# Fitting a minibinder to the helices of a DUF1311 protein

How does a small protein bind a surface where greasy and charged groups lie side by side? The target here, a DUF1311 domain-containing protein from Gammaproteobacteria, presents a mostly helical site that mixes aromatic and aliphatic side chains with lysines and glutamates. A binder must cover the nonpolar parts without stranding polar groups away from water or a partner.

Target sequence: MKKYFIAVLLYIISMPTSAGSIDLKSKESYEKDSQQICYQKWNKRGELNSRMYKHCMEGQMDGYKELKYLHQYANQSFYSETAFPYCRDKWTKRGISDTRMMAHCLNQEIEGIKDVMYYREQYGEDTVNRIVARALVQFGSWNMAAYKVKRYFE

Starting binder, 64 residues: MRRRPRRFFVQLRRFERAIRKAKTEEEADAVLDEYLAEVGEDDEFLRFFLRYILYKAKKRLRKQ

Here is the predicted structure of the unmutated complex.
């Protein structure tokens, strides 16, 4: 039990809840959001930089592909209760979702989980698990949890 | 630092090095299959990270 307290912590967080939907928007809906983001970025007074717009859209749709891949873990609490809602809320503004940045955010959340596991090995499970639990309640973010642990032991 | 058998971070680092040497998606799949055979079925986090690292590696290989 003590040696795998992070698993117990994640198990507690992973208890099934019917928390709000984490369903992805349709591909079409994300594509429309991406068009708006990329158009605003690369259209200057009616002159669209077509090369940069296309590159921007490729980045957005690549981000969507990564979201689809990661969403296979939607039944896992580390994703559904924290990482995805955190990244979605951070990168959705007025209903417009930035899929490139959402994917980057989720990648950082996964790195945060890896860092937490490293810190548990280095500094002991009890203190690290307590700090992580508080950060997840407060922020819903593994990247923030890893940061709080790092700051505590500095 | 004391060595520990099947430690998460040591196993993950070993896998990362092995997957970086893969030159095709088929080689990368074979590396994953080898490592998954050594990892217990109940080690869900390690198995998750192995699959995630493979996904990123395949993405890299497709861009070559």
């Amino acid at each position: 039990m003590k040696k795998y307290f992070i698993a117990v912590l994640l198990y507690i967080i992973s208890m099934p809840t019917s928390a709000g939907s984490i369903d992805l928007k349709s591909k079409e809906s994300y594509e429309k959001d991406s068009q708006q983001i990329c158009y605003q970025k690369w259209n200057k007074r009616g002159e669209l930089n077509s090369r940069m717009y296309k590159h921007c859209m490729e980045g957005q749709m690549d981000g969507y592909k990564e979201l689809k891949y990661l969403h296979q873990y939607a039944n896992q609490s580390f994703y559904s209760e924290t990482a995805f809602p955190y990244c979605r809320d951070k990168w959705t503004k007025r209903g417009i979702s930035d899929t490139r940045m959402m994917a980057h955010c989720l990648n950082q959340e996964i790195e945060g989980i890896k860092d937490v596991m490293y810190y548990r090995e280095q500094y002991g499970e009890d203190t690290v698990n307590r700090i992580v639990a508080r950060a997840l309640v407060q922020f819903g973010s593994w990247n923030m949890a890893a940061y709080k642990v790092k700051r505590y032991f500095e | 630092m004391r060595r520990r058998p099947r430690r998460f971070f040591v196993q993950l680092r070993r896998f990362e090095r092995a997957i970086r040497k893969a030159k095709t998606e088929e080689e990368a799949d074979a590396v994953l299959d080898e490592y998954l055979a050594e990892v217990g079925e109940d080690d869900e986090f390690l198995r998750f990270f192995l699959r995630y690292i493979l996904y990123k590696a395949k993405k890299r290989l497709r861009k070559q």

All structures and changes in binding described here are computed, not measured. Each candidate carries one or more replacements in the binder and is compared with the parent, the best design up to that point.

## 1. Arg51Tyr

Arg51, in the binder's third helix, makes a backbone hydrogen bond with target Tyr69. Replacing it with tyrosine is computed to be unfavorable, and the parent stays. The candidate has no reliable binding geometry, so its contacts cannot be read. A large, mostly nonpolar ring may be a poor substitute for a flexible polar chain here.

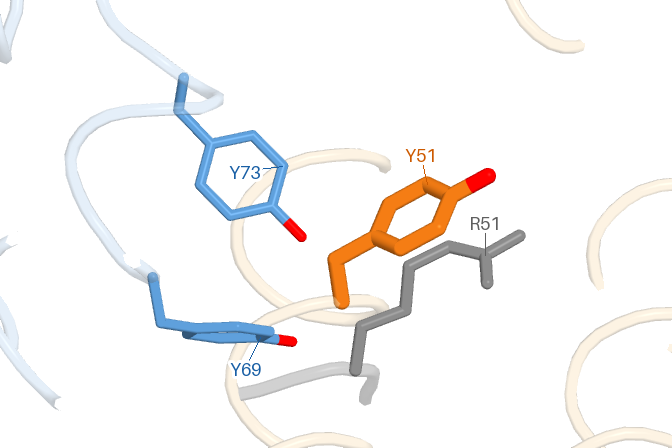
Arg51Tyr near target Tyr69 and Tyr73, with the old side chain gray, the new one orange and target residues blue. In every panel, a dashed line is a polar contact in that particular model; the discussion ignores those that don't recur across predictions.

## 2. Tyr55Val

One turn along the same helix, Tyr55 lies against target Glu66 and Tyr69. With valine, predicted affinity is lower, so the replacement is dropped. The binder cannot be placed with confidence. Valine probably fails to cover the surface that the ring does, and its β-branched shape is also less suited to a helix.

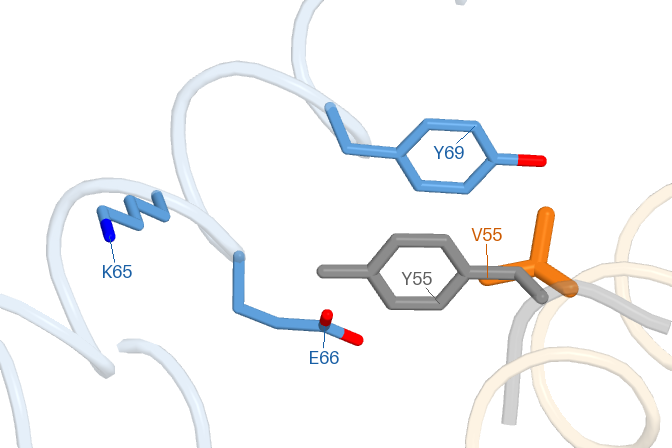
Tyr55Val with target Lys65, Glu66 and Tyr69.

## 3. Phe49Ile

Phe49, also in helix 3, rests on target Ile110, Ile113 and Lys114. Isoleucine is predicted to be harmless but no improvement, and is not kept. Ile49 retains only the Lys114 contact, while binder Tyr52 gains a hydrogen bond to target Glu66. That gain may offset the lost nonpolar packing.

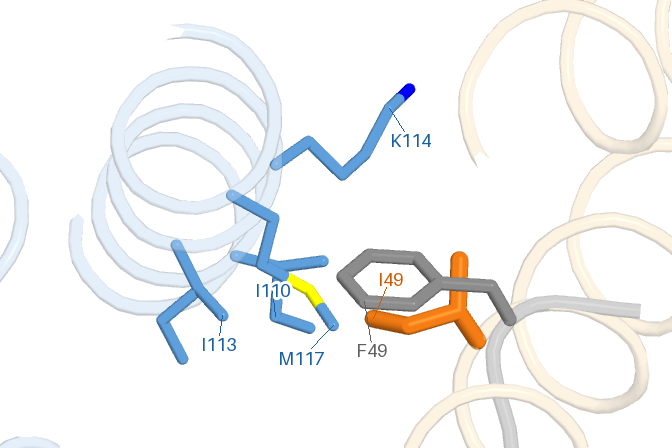
Phe49Ile with target Ile110, Ile113, Lys114 and Met117.

## 4. Phe45Leu

Phe45 in helix 3 contacts target Leu10 and Met117. The change to leucine is computed to be favorable, and this candidate becomes the parent. Leu45 gives up Leu10, keeps Met117 and reaches target Phe78 and Ile113, while binder Lys56 adds a hydrogen bond to target Asn107. The smaller, more flexible side chain seems to fit this hydrophobic cluster better than a rigid ring.

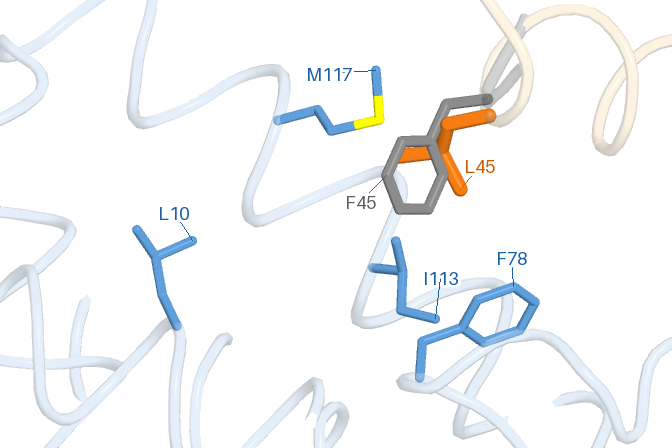
Phe45Leu with target Leu10, Phe78, Ile113 and Met117.

## 5. Tyr55Leu

Leucine now takes the place of the tyrosine that covers target Glu66 and Tyr69. Predicted affinity is much lower, and Tyr55 stays. Again no dependable bound arrangement emerges. Leucine is comfortable in helices, so helix preference alone cannot account for both this result and valine's. The missing aromatic ring, with its hydroxyl, is the likelier common cause.

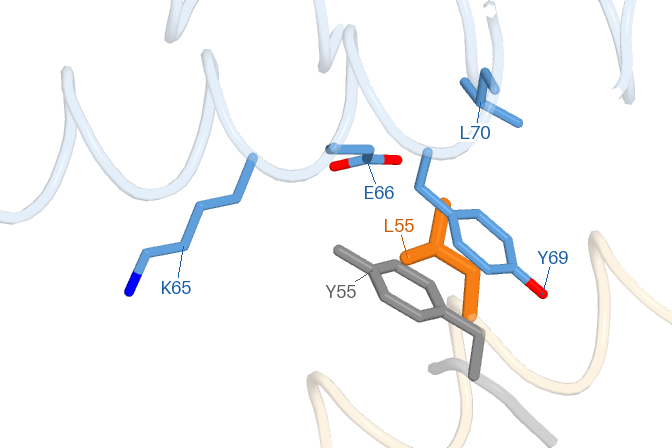
Tyr55Leu with target Lys65, Glu66, Tyr69 and Leu70.

## 6. Arg13Val

Arg13, in the binder's first helix, has no lasting contact with the target. Valine leaves predicted affinity essentially unchanged and is not adopted. It finds no steady partner either, which suggests that this side chain lies outside the working interface.

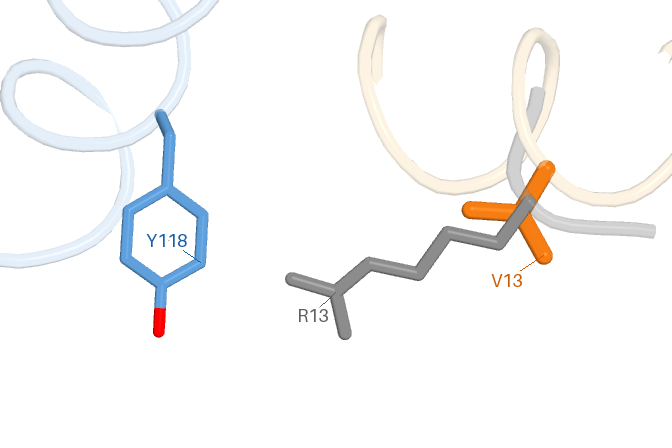
Arg13Val with target Tyr118.

## 7. Arg51Glu

This replacement reverses the charge of the residue that forms a backbone hydrogen bond with target Tyr69. It is predicted to be harmless, without a gain, so the parent is retained. Glu51 preserves that bond and adds a hydrogen bond to target Tyr73. Elsewhere, binder Tyr52 gains a hydrogen bond to target Glu66, and binder Lys56 loses its bond to target Asn107. Polarity appears to matter more at position 51 than the sign of the charge.

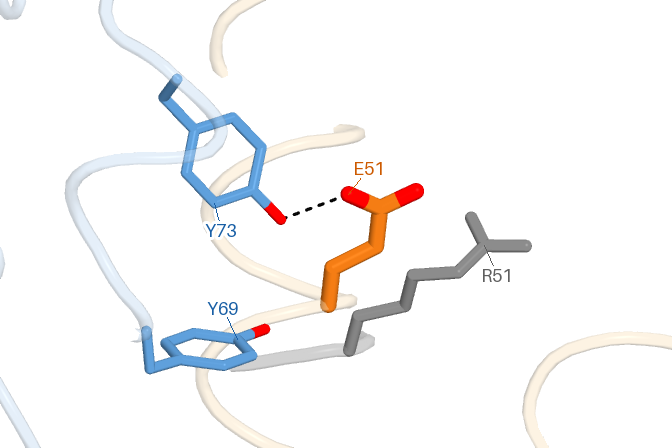
Arg51Glu with target Tyr69 and Tyr73.

## 8. Tyr52Leu

Tyr52 in helix 3 sits against target Leu70 and Ile110 and hydrogen-bonds to target Asn107. Leucine is computed to be strongly unfavorable and is discarded. The modelled complex is too uncertain to interpret. Tyrosine offers a broad nonpolar face together with a hydroxyl, and leucine probably falls short because it has less reach and no side-chain hydrogen bond.

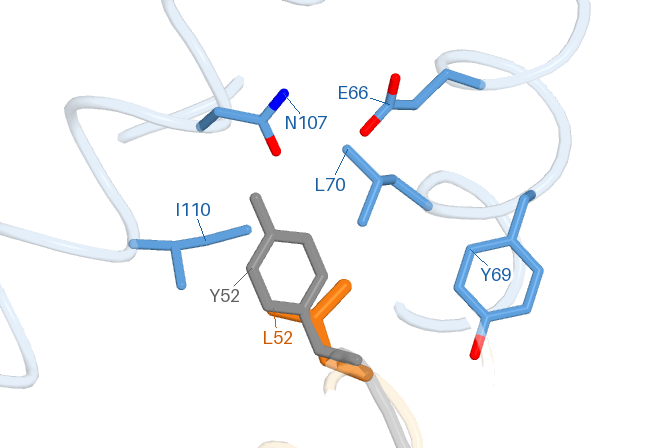
Tyr52Leu with target Glu66, Tyr69, Leu70, Asn107 and Ile110.

## 9. Arg6Ser

Arg6 lies in a loop before helix 1 and touches target Glu121. Predicted affinity is about the same with serine, and the parent stands. Ser6 still touches Glu121, so the arginine's length and charge apparently contribute little, despite the nearby acid.

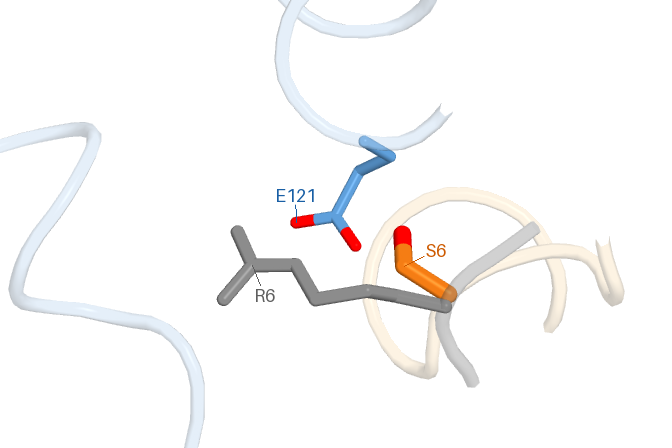
Arg6Ser with target Glu121.

## 10. Phe9Arg

Phe9 in helix 1 leans on target Tyr118. With arginine, predicted affinity is much higher, making this the new parent.

Arg9 still lies against Tyr118, but its neighbors adjust. Binder Phe8 gains contact with Tyr118 and a backbone hydrogen bond with target Glu121, and binder Arg7 takes over from Arg6 in touching Glu121. The salt bridge between binder Glu16 and target Lys114 is lost. A long polar side chain may cover the tyrosine while keeping its tip in water, letting this end of the helix settle more closely.

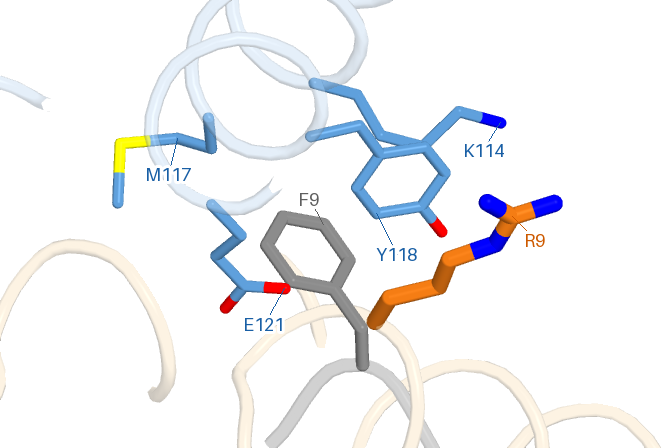
Phe9Arg with target Lys114, Met117, Tyr118 and Glu121.

## 11. Phe8Tyr

In helix 1, Phe8 now contacts target Lys114, Met117 and Tyr118, and has its backbone hydrogen bond with Glu121. Adding a hydroxyl to the ring is predicted to be very harmful, so Phe8 remains.

Tyr8 keeps Met117 and the backbone bond and lies against Glu121, but leaves Lys114 and Tyr118. Binder Leu12 picks up Tyr118, and binder Arg7 loses Glu121. The hydroxyl probably lacks room or a partner, displacing the ring from its seat.

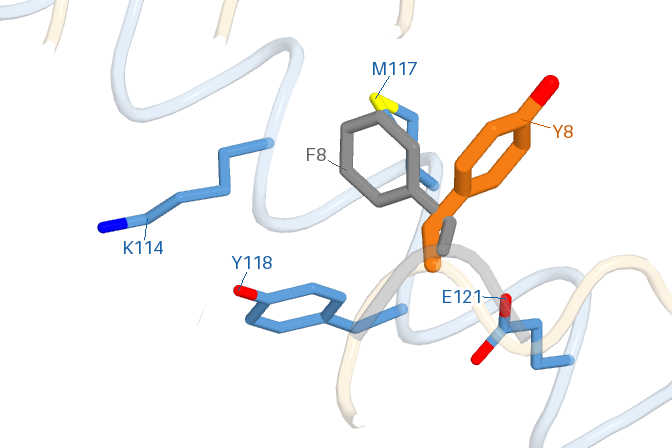
Phe8Tyr with target Lys114, Met117, Tyr118 and Glu121.

## 12. Glu44Thr + Arg51His

Both positions are in helix 3, where Glu44 only grazes target Gln76 and Arg51 has its backbone hydrogen bond with target Tyr69. Together the replacements are predicted to be helpful, and both pass into the new parent.

Thr44 remains marginal, and His51 keeps the backbone bond. Binder Leu45 regains its contact with target Phe78, which had lapsed in the previous parent. These small differences do not clearly explain the gain, and neither replacement can be credited alone.

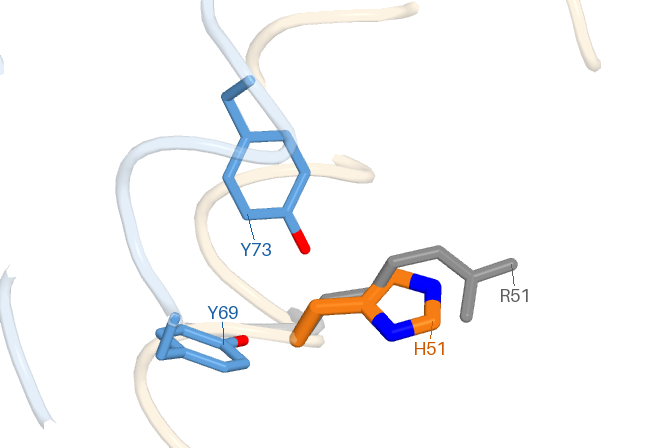
Arg51His with target Tyr69 and Tyr73.

## 13. Arg13Leu

In the current parent, Arg13 just brushes target Tyr118. Leucine is computed to be neutral and is not carried forward. Like valine, it makes no persistent target contact, so a hydrophobic group here seems to have nothing to bury itself against.

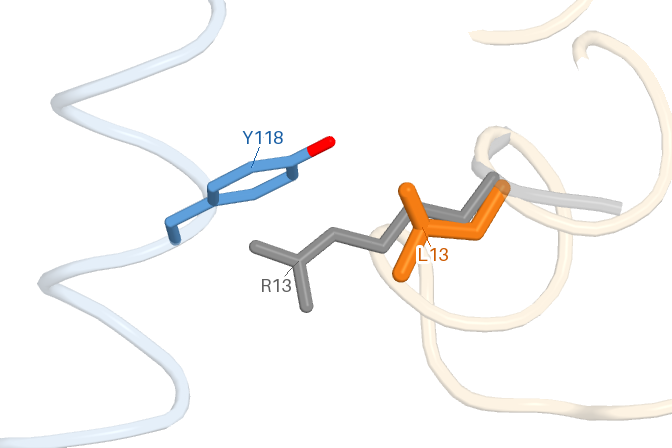
Arg13Leu with target Tyr118.

## 14. His51Leu

His51 holds the backbone hydrogen bond with target Tyr69. Substituting leucine is computed to be highly unfavorable, and histidine stays. Leu51 loses the bond and makes only glancing contact with target Tyr69 and Tyr73. Since arginine, glutamate and histidine all support that bond, this position likely needs a distinctly polar residue, even with aromatic neighbors on the target.

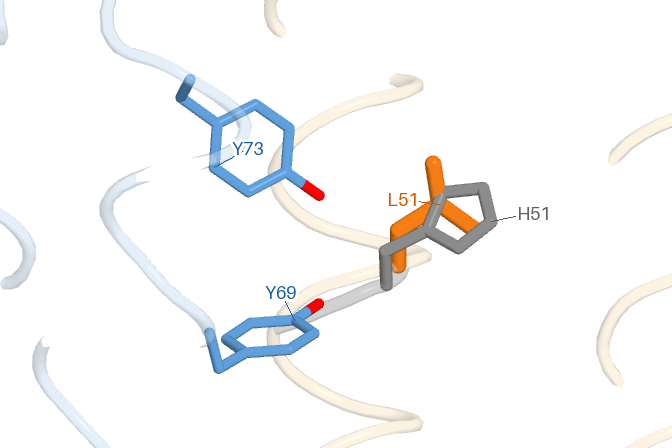
His51Leu with target Tyr69 and Tyr73.

## 15. Arg9Gln

Arg9 lies along target Tyr118. Glutamine is predicted to be harmless but offers no advantage, so Arg9 is kept. Gln9 maintains the Tyr118 contact and adds a backbone hydrogen bond with target Glu121. The earlier gain over phenylalanine therefore probably reflects a flexible, polar side chain more than a positive charge.

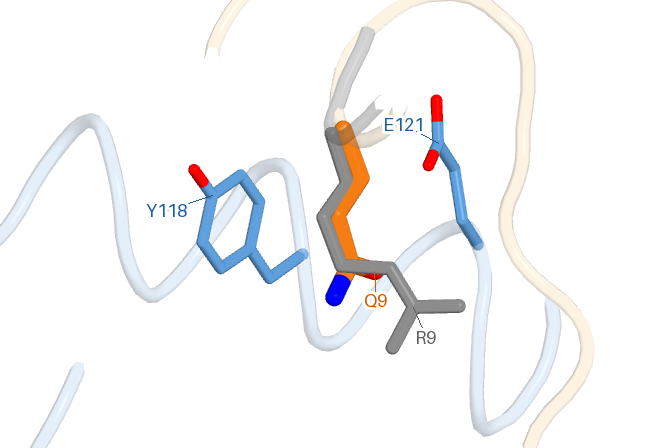
Arg9Gln with target Tyr118 and Glu121.

## 16. Tyr55Arg

Here the tyrosine against target Glu66 and Tyr69 gives way to a long cation. Predicted affinity is far lower, and the parent is unchanged. Arg55 touches Tyr69 and forms a salt bridge with Glu66, but binder Lys56 loses its own bridge to that glutamate. One ion pair is apparently just traded for another at the cost of the ring, which neither valine nor leucine replaces adequately either.

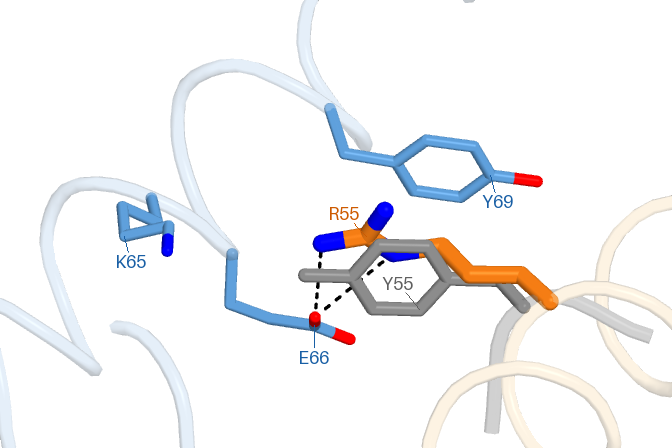
Tyr55Arg with target Lys65, Glu66 and Tyr69.

## 17. His51Tyr + Lys56Tyr

His51 makes the backbone hydrogen bond with target Tyr69, and Lys56, further along helix 3, forms a salt bridge with target Glu66. The pair is predicted to be very harmful and is set aside. No trustworthy binding mode is found. Tyrosine at 51 is already computed to be unfavorable in the starting design. Removing the lysine's charge may add to the cost, but its share cannot be separated.

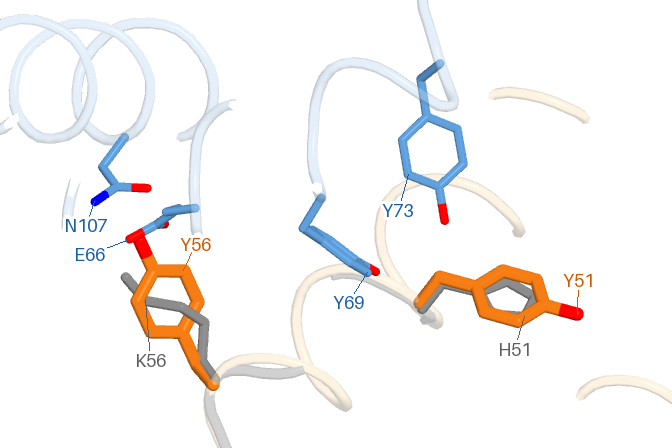
His51Tyr + Lys56Tyr laid onto the parent's pose, with target Glu66, Tyr69, Tyr73 and Asn107.

## The resulting design

The best design is candidate 12, carrying Phe9Arg + Glu44Thr + Phe45Leu + Arg51His. Its predicted affinity is much higher than that of the starting binder, and its interface is modelled with confidence.

Final binder: MRRRPRRFRVQLRRFERAIRKAKTEEEADAVLDEYLAEVGEDDTLLRFFLHYILYKAKKRLRKQ

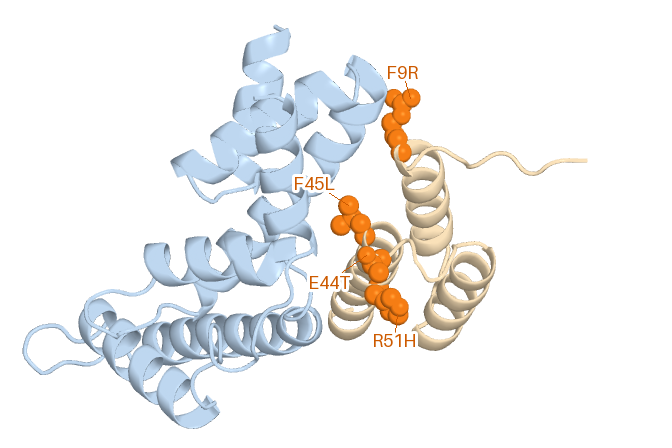
The whole final complex, with the target pale blue, the binder pale orange and side chains that differ from the start as orange spheres.

## What this target asks of a binder

The predictions favor a hydrophobic center on helix 3. Binder Leu45, Phe48 and Phe49 together cover target Tyr73, Phe78, Ile110, Ile113, Lys114 and Met117. Leucine is preferred to phenylalanine at 45, isoleucine is tolerated at 49, and position 48 is untested.

Further along, they favor tyrosine at 52, against target Leu70, Ile110 and Asn107, and at 55, against target Glu66 and Tyr69. Position 51 does best with a polar residue that preserves the backbone bond to Tyr69. Binder Lys56 and Lys59 pair with Glu66, although neither is tested alone.

On helix 1, the predictions favor phenylalanine at 8, against target Met117 and Tyr118, and arginine or glutamine at 9. Binder Leu12, also untested, covers target Lys114. Positions 6 and 13 appear permissive.

The replacements to avoid, by these predictions, are tyrosine at 8, leucine or tyrosine at 51, and any tested substitute for the rings at 52 and 55, even one that brings a new salt bridge.